The starting design is an antibody Fv directed at a carrier domain-containing protein from Flavobacteriaceae.

Target sequence: MQTETDTKTKVKNYIIESTFDDVEKIKDDTLIFEEGILDSMGLLFLIEFLQEEFNLTTSDEELVVENFQSINNIIAFIESKM

Starting design: VH: QVQLQESGPGLVKPSETLSLTCTVSGFSLGTRAWHWVRQAPGKGLEWLGVIVYTGITVYNTPFTSRLTISVDTSKNQFSLKLSSVTAADTAVYYCARGLDSALGHWGQGTLVTVSS VL: EIVLTQSPDFQSVTPKEKVTITCRASQSVARFLHWYQQKPDQSPKLLIKHKTKLLSGIPSRFSGSGSGTDFTLTINSLEAEDAATYYCQQTASFPVTFGQGTKLEIK

Predicted starting complex, target first:
């Protein structure tokens, strides 16, 4: 079942709720892992969120930080699976 | 009072599959990440891999072809299978629960010896 | 893979003294550095998560500091029960890795 909500809004809200950092600090091109906002377990939970929210699957080769380094990268990844 | 308990055979023959189960009590599998770590006698800690309850796994690089971690939510258990074992796989095997990415609760560990 | 190098490998220590153990990462791990204590024949025990956050029930003589690539575990006024092997761990990137360990023994 396809969601009616803006993809970017859902992803940004998830990142904000998953971090201890100031929410105003997080922009669409913020490097989430390089800047220490999320760690490797945070990547796993992000992928779990993406799979459930957007009904997509990920391969072992796709579990790399560069696919998810920013909100922009995450959106591009979601779009590549459609 | 979260408790993790490893169980499985303590002796495995070379070339066979090492199989262990971690039984979790006092906490549901559905909220954290669940890890396997091993320690060869007299050596340091080696991370093997992690699973979240939905089945997403990540394995340490040397083990990607031999290691399977799985979850059984109905029994509140997660498991490890390591195929094609050699003497180098002799170790104490620990299961552990994640806590803000660190490993907050550990089982007591179970020694698995690989020997003819 | 991020390599964690601990120093020293081994240290013989006197009760009441201050002890420092270092952990150096081959690349930045940000705040995602954790410390464990392992006594003989026991499971590791988490002491400190996220470089400085002491877990409940851990004595206040333990503290962590550092940033990015260089981290320190400090034991102020060592006690006899602190004889153990100490490990650092990073979770910044997969695979998760541990340092090689630092063994403390009582003189």
């Amino acid at each position: 079942m396809q969601t009616e909500t803006d993809t970017k809004t859902k992803v940004k809200n998830y990142i904000i709720e998953s971090t201890f950092d100031d929410v105003e600090k997080i922009k669409d091109d913020t490097l989430i892992f390089e800047e220490g906002i999320l760690d490797s377990m945070g990547l796993l939970f992000l992928i779990e969120f993406l799979q459930e929210e957007f009904n997509l699957t990920t391969s072992d080769e796709e579990l790399v930080v560069e696919n998810f380094q920013s909100i922009n990268n995450i959106i591009a990844f979601i779009e590549s699976k459609m | 009072q979260v408790q993790l308990q490893e169980s499985g055979p303590g002796l495995v023959k070379p070339s066979e599959t090492l199989s262990l189960t971690c039984t979790v009590s006092g906490f549901s599998l559905g909220t954290r990440a669940w890890h396997w770590v091993r320690q060869a006698p007299g050596k340091g800690l080696e991370w093997l891999g992690v699973i979240v309850y939905t089945g997403i796994t990540v394995y340490n690089t040397p083990f990607t072809s031999r290691l399977t971690i799985s979850v059984d939510t109905s029994k509140n258990q997660f498991s490890l299978k390591l195929s094609s074992v050699t003497a180098a796989d002799t170790a104490v095997y620990y299961c552990a629960r994640g806590l803000d990415s660190a490993l907050g609760h550990w089982g007591q560990g179970t020694l698995v010896t690989v020997s003819s | 893979e991020i390599v964690l190098t601990q120093s020293p490998d081994f240290q013989s220590v006197t009760p009441k003294e201050k002890v420092t153990i270092t952990c150096r990462a081959s690349q930045s791990v940000a705040r995602f550095l954790h410390w464990y204590q392992q006594k003989p024949d026991q499971s590791p025990k988490l002491l400190i998560k996220h470089k400085t956050k002491l877990l409940s029930g851990i004595p206040s003589r333990f503290s962590g500091s550092g940033s990015g690539t260089d981290f320190t575990l400090t034991i102020n006024s060592l006690e006899a029960e602190d004889a153990a092997t100490y490990y650092c761990q990073q979770t910044a990137s997969f695979p998760v890795t541990f340092g090689q360990g630092t063994k403390l023994e009582i003189k």

All structures and binding effects here are inferred by computation, not observed. Numbering is sequential along each chain.

The heavy chain rests on a target helix bearing Met41, Leu44, Phe45, Ile47 and Glu48. The light chain meets the start of that helix at Ser40, covers the preceding target loop from Gly36 to Asp39, and reaches target Phe20. Each trial mutates the template, the best design so far.

Problem 1. Light-chain Ala92 shares a backbone hydrogen bond with target Ser40. What does p.Ala92Phe do?

Solution. It is predicted to boost binding and enters the template. The backbone bond persists, and heavy-chain Ala33 now meets target Phe45. The ring itself gains no steady contact, so the cause is unclear.

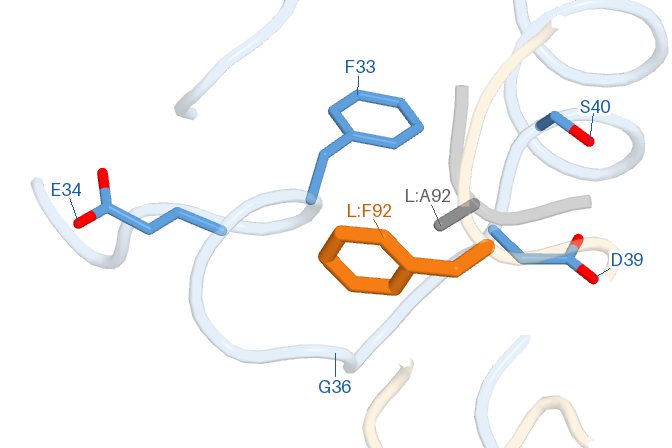
Light-chain p.Ala92Phe near target Phe33, Glu34 and Ser40, with the old side chain gray, the new one orange and target residues blue. Here and below, any dashes link polar atoms that lie close in one sampled model; the description keeps to bonds found in a majority of the models.

Problem 2. Heavy-chain Arg32 grazes target Phe45, and heavy-chain Thr54 hydrogen-bonds to target Glu48. Light-chain Phe32 covers target Gly36, Leu38 and Asp39, while light-chain Thr91 hydrogen-bonds to target Asp39 and Ser40. What follows from heavy-chain p.Arg32Tyr and p.Thr54Asn with light-chain p.Phe32His and p.Thr91Asn?

Solution. The variant is far less likely to bind, by the model, and cannot be placed reliably. Disturbing both hydrogen-bonding sites may be responsible, but no mutation is isolated.

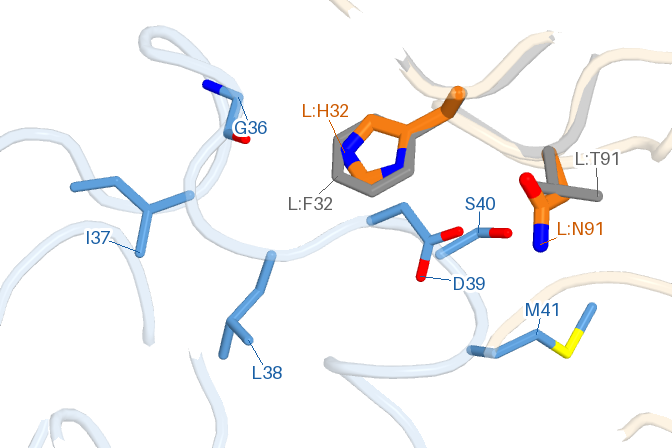
Light-chain p.Phe32His and p.Thr91Asn, overlaid on the template's pose near target Gly36 to Met41.

Problem 3. Heavy-chain Val52 lies against target Leu44, Phe45 and Glu48, and light-chain His50 against target Phe20. How do heavy-chain p.Val52Lys and light-chain p.His50Trp fare?

Solution. The pair is predicted to diminish binding sharply. Both positions keep their partners, and the lysine adds a salt bridge to target Glu48. However, heavy-chain Thr54 loses its bond to that glutamate, and heavy-chain Val58 leaves target Leu44. A charge in this largely nonpolar spot may cost more than the bridge returns, though the tryptophan could contribute.

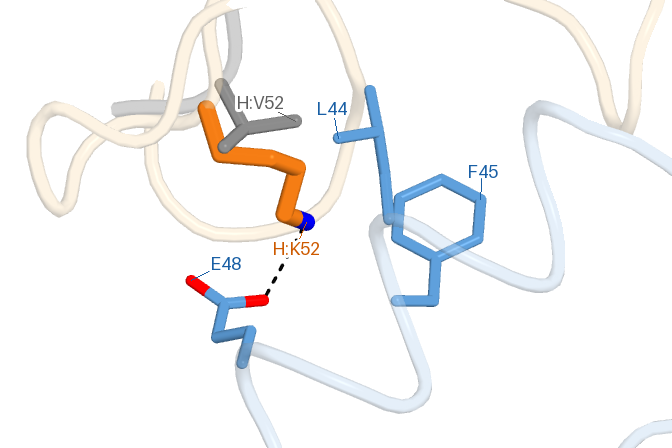
Heavy-chain p.Val52Lys beside target Leu44, Phe45 and Glu48.

Problem 4. Heavy-chain Ser101 hydrogen-bonds to target Asp39 and touches Met41, and light-chain Val96 brushes target Ser40 and Met41. What if heavy-chain p.Ser101Ala and light-chain p.Val96Tyr accompany heavy-chain p.Arg32Ile and p.Thr54Tyr, at the positions facing target Phe45 and Glu48?

Solution. Binding becomes much less likely, by the model, with no dependable arrangement. Losing two small hydrogen-bonding side chains while adding bulky rings is a plausible cause.

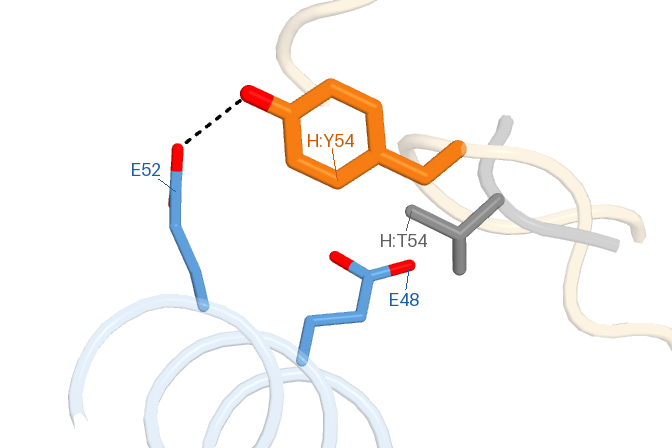
Heavy-chain p.Thr54Tyr near target Glu48 and Glu52.

Problem 5. Heavy-chain Ile56 touches target Ile47 and Glu48. In the light chain, Phe32 covers the target loop, Thr52 has no steady partner, and Phe94 meets target Ser40, Met41 and Leu44. What comes of heavy-chain p.Ile56Ser with light-chain p.Phe32Tyr, p.Thr52Ser and p.Phe94Leu?

Solution. Together they are predicted to diminish binding greatly, leaving the complex's geometry uncertain. Shrinking two hydrophobic side chains may leave the target helix poorly covered.

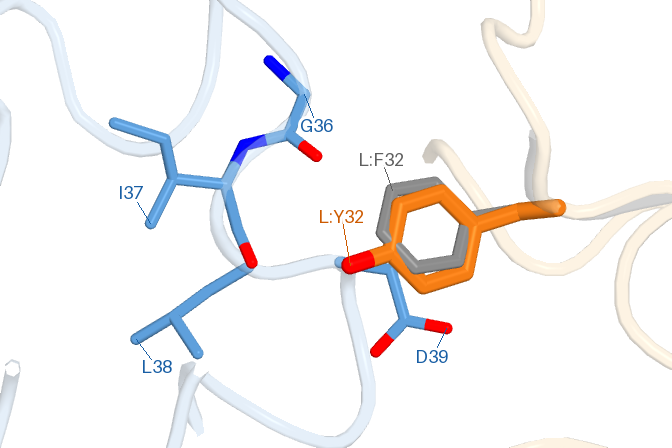
Light-chain p.Phe32Tyr, overlaid on the template's pose near target Gly36 to Asp39.

Problem 6. What happens when heavy-chain Ile56, next to target Ile47 and Glu48, grows through p.Ile56Trp?

Solution. By the model, this design is far less likely to bind. The tryptophan reaches target Leu44, Ile47 and Leu63, and hydrogen bonds appear elsewhere, but heavy-chain Ala33 and Val52 lose target Phe45 and Glu48, respectively. The large ring may shift the heavy chain out of its fit.

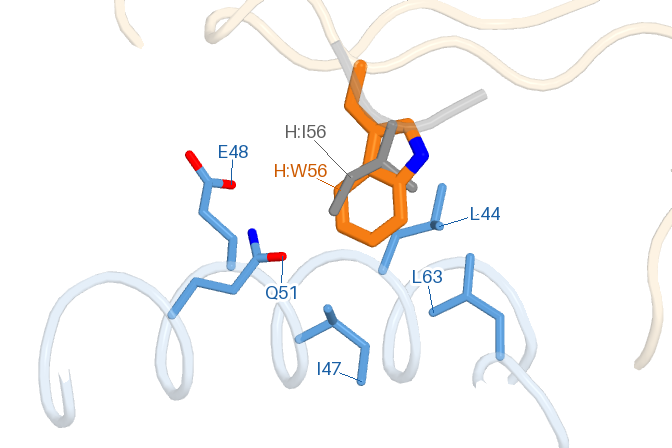
Heavy-chain p.Ile56Trp among target Leu44, Ile47, Glu48 and Leu63.

Problem 7. Light-chain Ala30 skims target Gly36, and light-chain Thr52 makes no lasting contact. What do light-chain p.Ala30Lys and p.Thr52Ser do?

Solution. They make binding more likely, by the model, and both enter the template. The lysine lies against target Glu35 and Gly36, light-chain Phe92 gains target Phe33 and Glu34, and heavy-chain Tyr53 hydrogen-bonds to target Glu52. Positive charge probably suits this acidic patch, although the lysine is not tested alone.

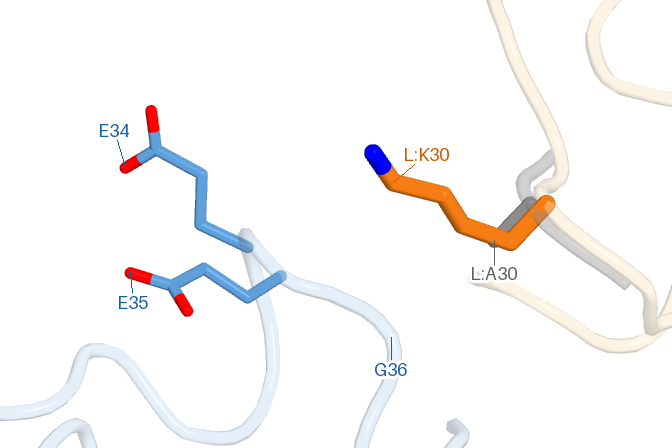
Light-chain p.Ala30Lys beside target Glu34, Glu35 and Gly36.

Problem 8. Heavy-chain Val50 touches target Met41 and Leu44, while light-chain Phe92 contacts target Phe33, Glu34 and Ser40. How do heavy-chain p.Val50Lys and light-chain p.Phe92Leu fare?

Solution. They are predicted to diminish binding severely, and no trustworthy pose emerges. Burying lysine against hydrophobic residues is probably costly, and losing the ring may add to that.

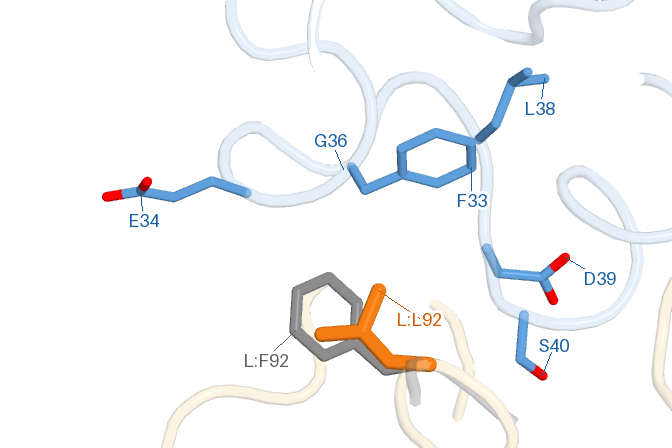
Light-chain p.Phe92Leu, overlaid on the template's pose near target Phe33, Glu34 and Ser40.

Problem 9. Light-chain Arg31 touches target Phe20 and forms a salt bridge with target Asp21, while heavy-chain Arg32 grazes target Phe45. What follows from light-chain p.Arg31Met with heavy-chain p.Arg32Tyr?

Solution. The variant is less likely to bind, by the model. The tyrosine stays peripheral, and the methionine keeps target Phe20, which light-chain Phe32 loses. The salt bridge disappears, a likely reason for the decline.

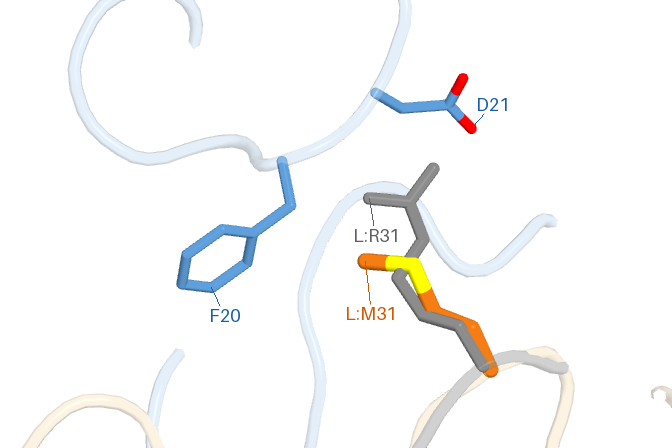
Light-chain p.Arg31Met beside target Phe20 and Asp21.

Problem 10. Heavy-chain Gly98 has no steady target partner. What does p.Gly98Trp do?

Solution. It is predicted to diminish binding strongly. The ring reaches target Met41 and Phe45, but heavy-chain Ser101 loses target Met41, and light-chain Lys30 and Phe32 lose target Glu35 and Phe20, respectively. In this template, the added bulk seems to displace other contacts.

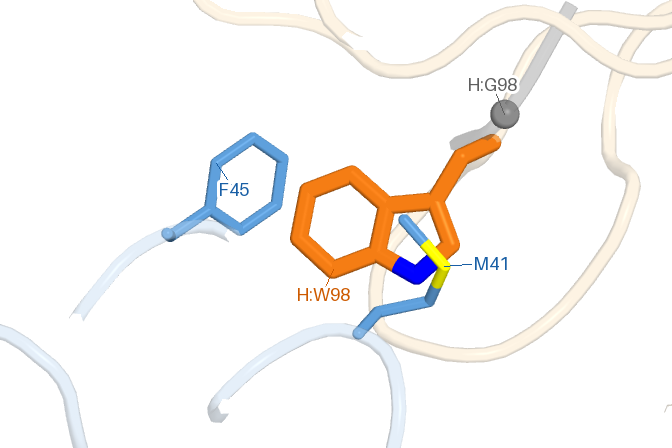
Heavy-chain p.Gly98Trp beside target Met41 and Phe45.

Problem 11. Heavy-chain Val52 contacts target Leu44, Phe45 and Glu48, and heavy-chain Arg32 just reaches target Phe45. What comes of heavy-chain p.Val52Ile with p.Arg32Tyr?

Solution. Binding is less likely, by the model. Both positions retain their contacts, but heavy-chain Val58 loses target Leu44 and light-chain Phe92 loses target Glu34. Isoleucine may crowd the site, though the tyrosine could also be responsible.

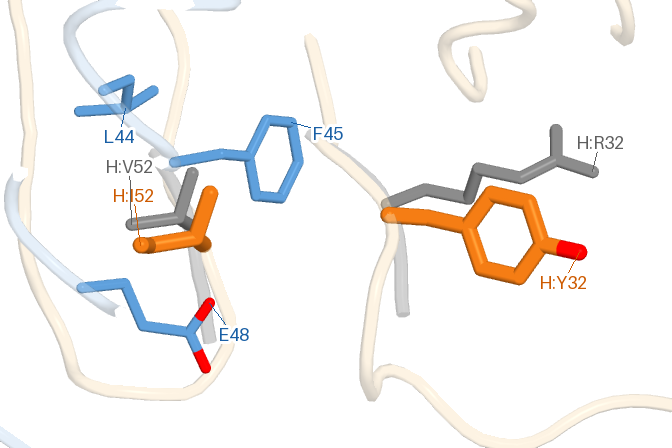
Heavy-chain p.Val52Ile and p.Arg32Tyr near target Leu44, Phe45 and Glu48.

Problem 12. Heavy-chain Thr54 hydrogen-bonds to target Glu48, and light-chain Thr91 to target Asp39 and Ser40. What do heavy-chain p.Thr54Asn and light-chain p.Thr91Gln do?

Solution. They are predicted to diminish binding greatly, with no reliable placement. Amides can donate hydrogen bonds, but their longer reach may not suit sites where a short hydroxyl meets a carboxylate. Either mutation could dominate.

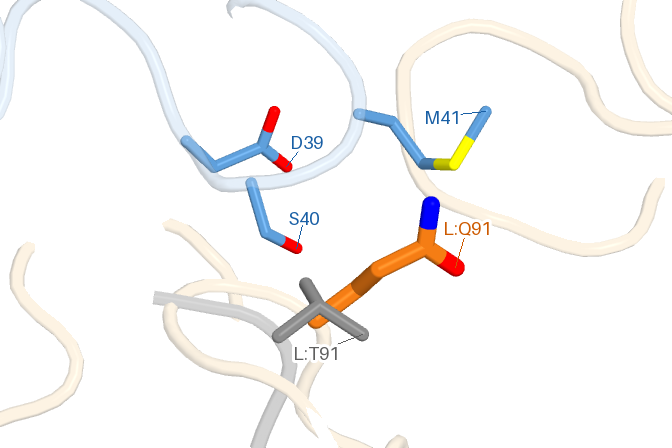
Light-chain p.Thr91Gln near target Asp39, Ser40 and Met41.

Problem 13. Heavy-chain Tyr53 touches target Glu48 and bonds to target Glu52, while heavy-chain Ser101 contacts target Asp39 and Met41. How do heavy-chain p.Tyr53Lys and p.Ser101Phe fare?

Solution. By the model, the pair is much less likely to bind, and its pose is unresolved. Phenylalanine may be too bulky and nonpolar beside target Asp39, though its effect is not separated from the lysine's.

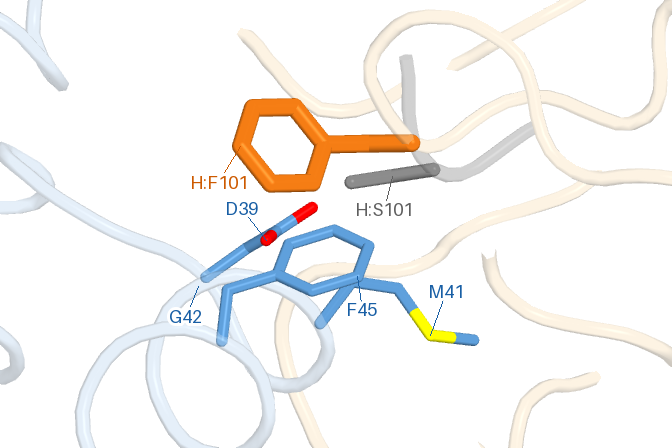
Heavy-chain p.Ser101Phe near target Asp39, Met41 and Phe45.

Problem 14. Light-chain Arg31 meets target Phe20 and pairs with target Asp21. What does p.Arg31Trp do alone?

Solution. It is predicted to diminish binding. Tryptophan touches target Asp21 without a salt bridge, and light-chain Lys30, Phe32 and Phe92 all lose some packing. As with methionine, the missing positive charge probably matters.

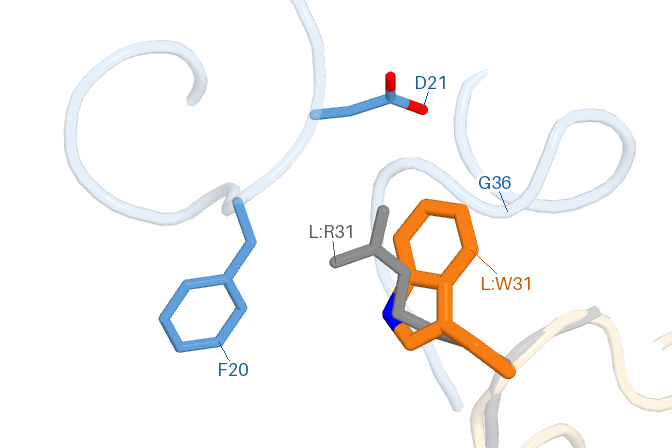
Light-chain p.Arg31Trp near target Phe20, Asp21 and Gly36.

Problem 15. Heavy-chain Val52, Tyr53 and Val58 together contact target Leu44, Phe45, Glu48 and Glu52, and light-chain Arg31 pairs with target Asp21. What follows from heavy-chain p.Val52Arg, p.Tyr53Asn and p.Val58Tyr with light-chain p.Arg31Phe?

Solution. Binding becomes far less likely, by the model, and no convincing complex forms. Crowding at the helix and removal of the salt bridge may both contribute.

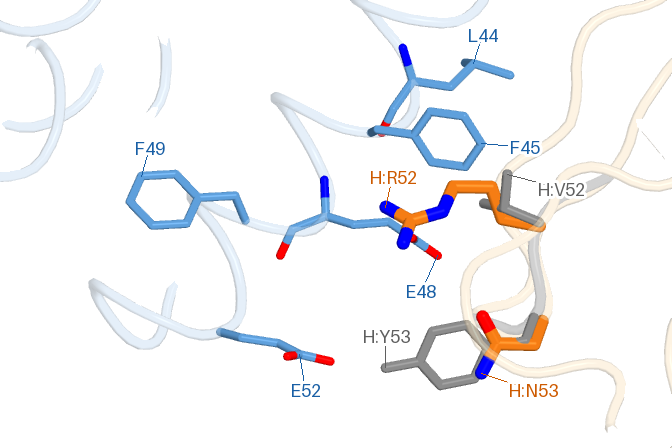
Heavy-chain p.Val52Arg and p.Tyr53Asn, overlaid on the template's pose near target Leu44, Phe45, Glu48 and Glu52.

Problem 16. Heavy-chain Thr54 bonds to target Glu48, and heavy-chain Gly98 lacks a steady partner. Light-chain Arg31 contacts target Phe20 and Asp21, and light-chain Val96 brushes target Ser40 and Met41. What comes of heavy-chain p.Thr54Ser and p.Gly98Trp with light-chain p.Arg31Lys and p.Val96Leu?

Solution. The set is predicted to boost binding, and all four enter the template. The serine keeps the bond to target Glu48 and adds a backbone-mediated one, the tryptophan covers target Met41 and Phe45, and the lysine preserves the salt bridge. Some contacts go, including the bond from heavy-chain Ser101 to target Asp39. The leucine only skims target Ser40. Since the tryptophan alone fares badly, its companions may help accommodate it, but none can be credited individually.

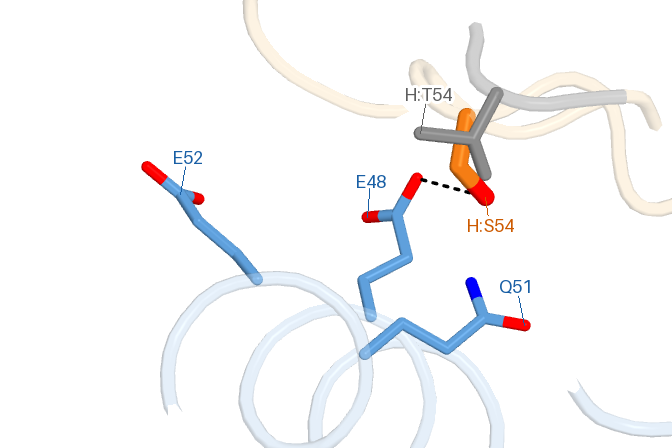
Heavy-chain p.Thr54Ser near target Glu48, Gln51 and Glu52.

Problem 17. Heavy-chain His35 touches target Met41, and heavy-chain Tyr53 has a backbone hydrogen bond to target Glu48. What do heavy-chain p.His35Val and p.Tyr53Arg do?

Solution. Predicted binding is essentially unchanged, so the template stays. The valine has no steady contact, while the arginine keeps the backbone bond. Neither original side chain appears essential in this setting.

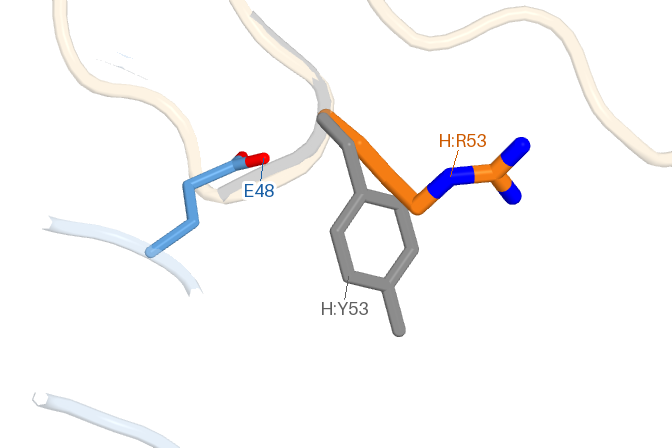
Heavy-chain p.Tyr53Arg beside target Glu48.

The best design comes from trial 16 and is far more likely to bind than the start, by the model, with a confidently predicted interface. It carries heavy-chain p.Thr54Ser and p.Gly98Trp, and light-chain p.Ala30Lys, p.Arg31Lys, p.Thr52Ser, p.Ala92Phe and p.Val96Leu.

Final design: VH: QVQLQESGPGLVKPSETLSLTCTVSGFSLGTRAWHWVRQAPGKGLEWLGVIVYSGITVYNTPFTSRLTISVDTSKNQFSLKLSSVTAADTAVYYCARWLDSALGHWGQGTLVTVSS VL: EIVLTQSPDFQSVTPKEKVTITCRASQSVKKFLHWYQQKPDQSPKLLIKHKSKLLSGIPSRFSGSGSGTDFTLTINSLEAEDAATYYCQQTFSFPLTFGQGTKLEIK

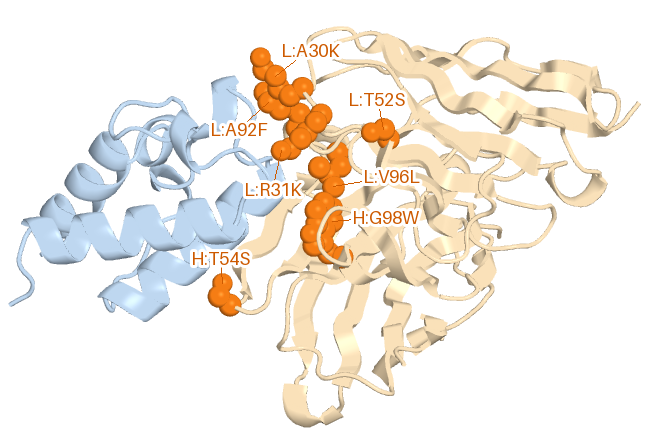
The final complex, with the target pale blue, the binder pale orange and side chains that differ from the start as orange spheres.

The predictions favor nonpolar cover for target Met41, Leu44, Phe45 and Ile47, supplied by compact heavy-chain Ala33, Val50, Val52, Ile56 and Val58 and by light-chain Phe94. Heavy-chain Trp98 joins them, but is favored only alongside its companion mutations. Around this core, the predictions favor small hydroxyl residues at heavy-chain 54 and light-chain 91 for target Glu48 and Asp39, phenylalanines at light-chain 32 and 92 along target Phe33 to Ser40, and positive charges at light-chain 30 and 31 near target Glu35 and Asp21.

They disfavor tryptophan at heavy-chain 56 and uncharged replacements at light-chain 31. On the weaker evidence of combined mutations, they also argue against positive charge at heavy-chain 50 or 52, a large ring at heavy-chain 101, and amides in place of the two hydroxyl residues.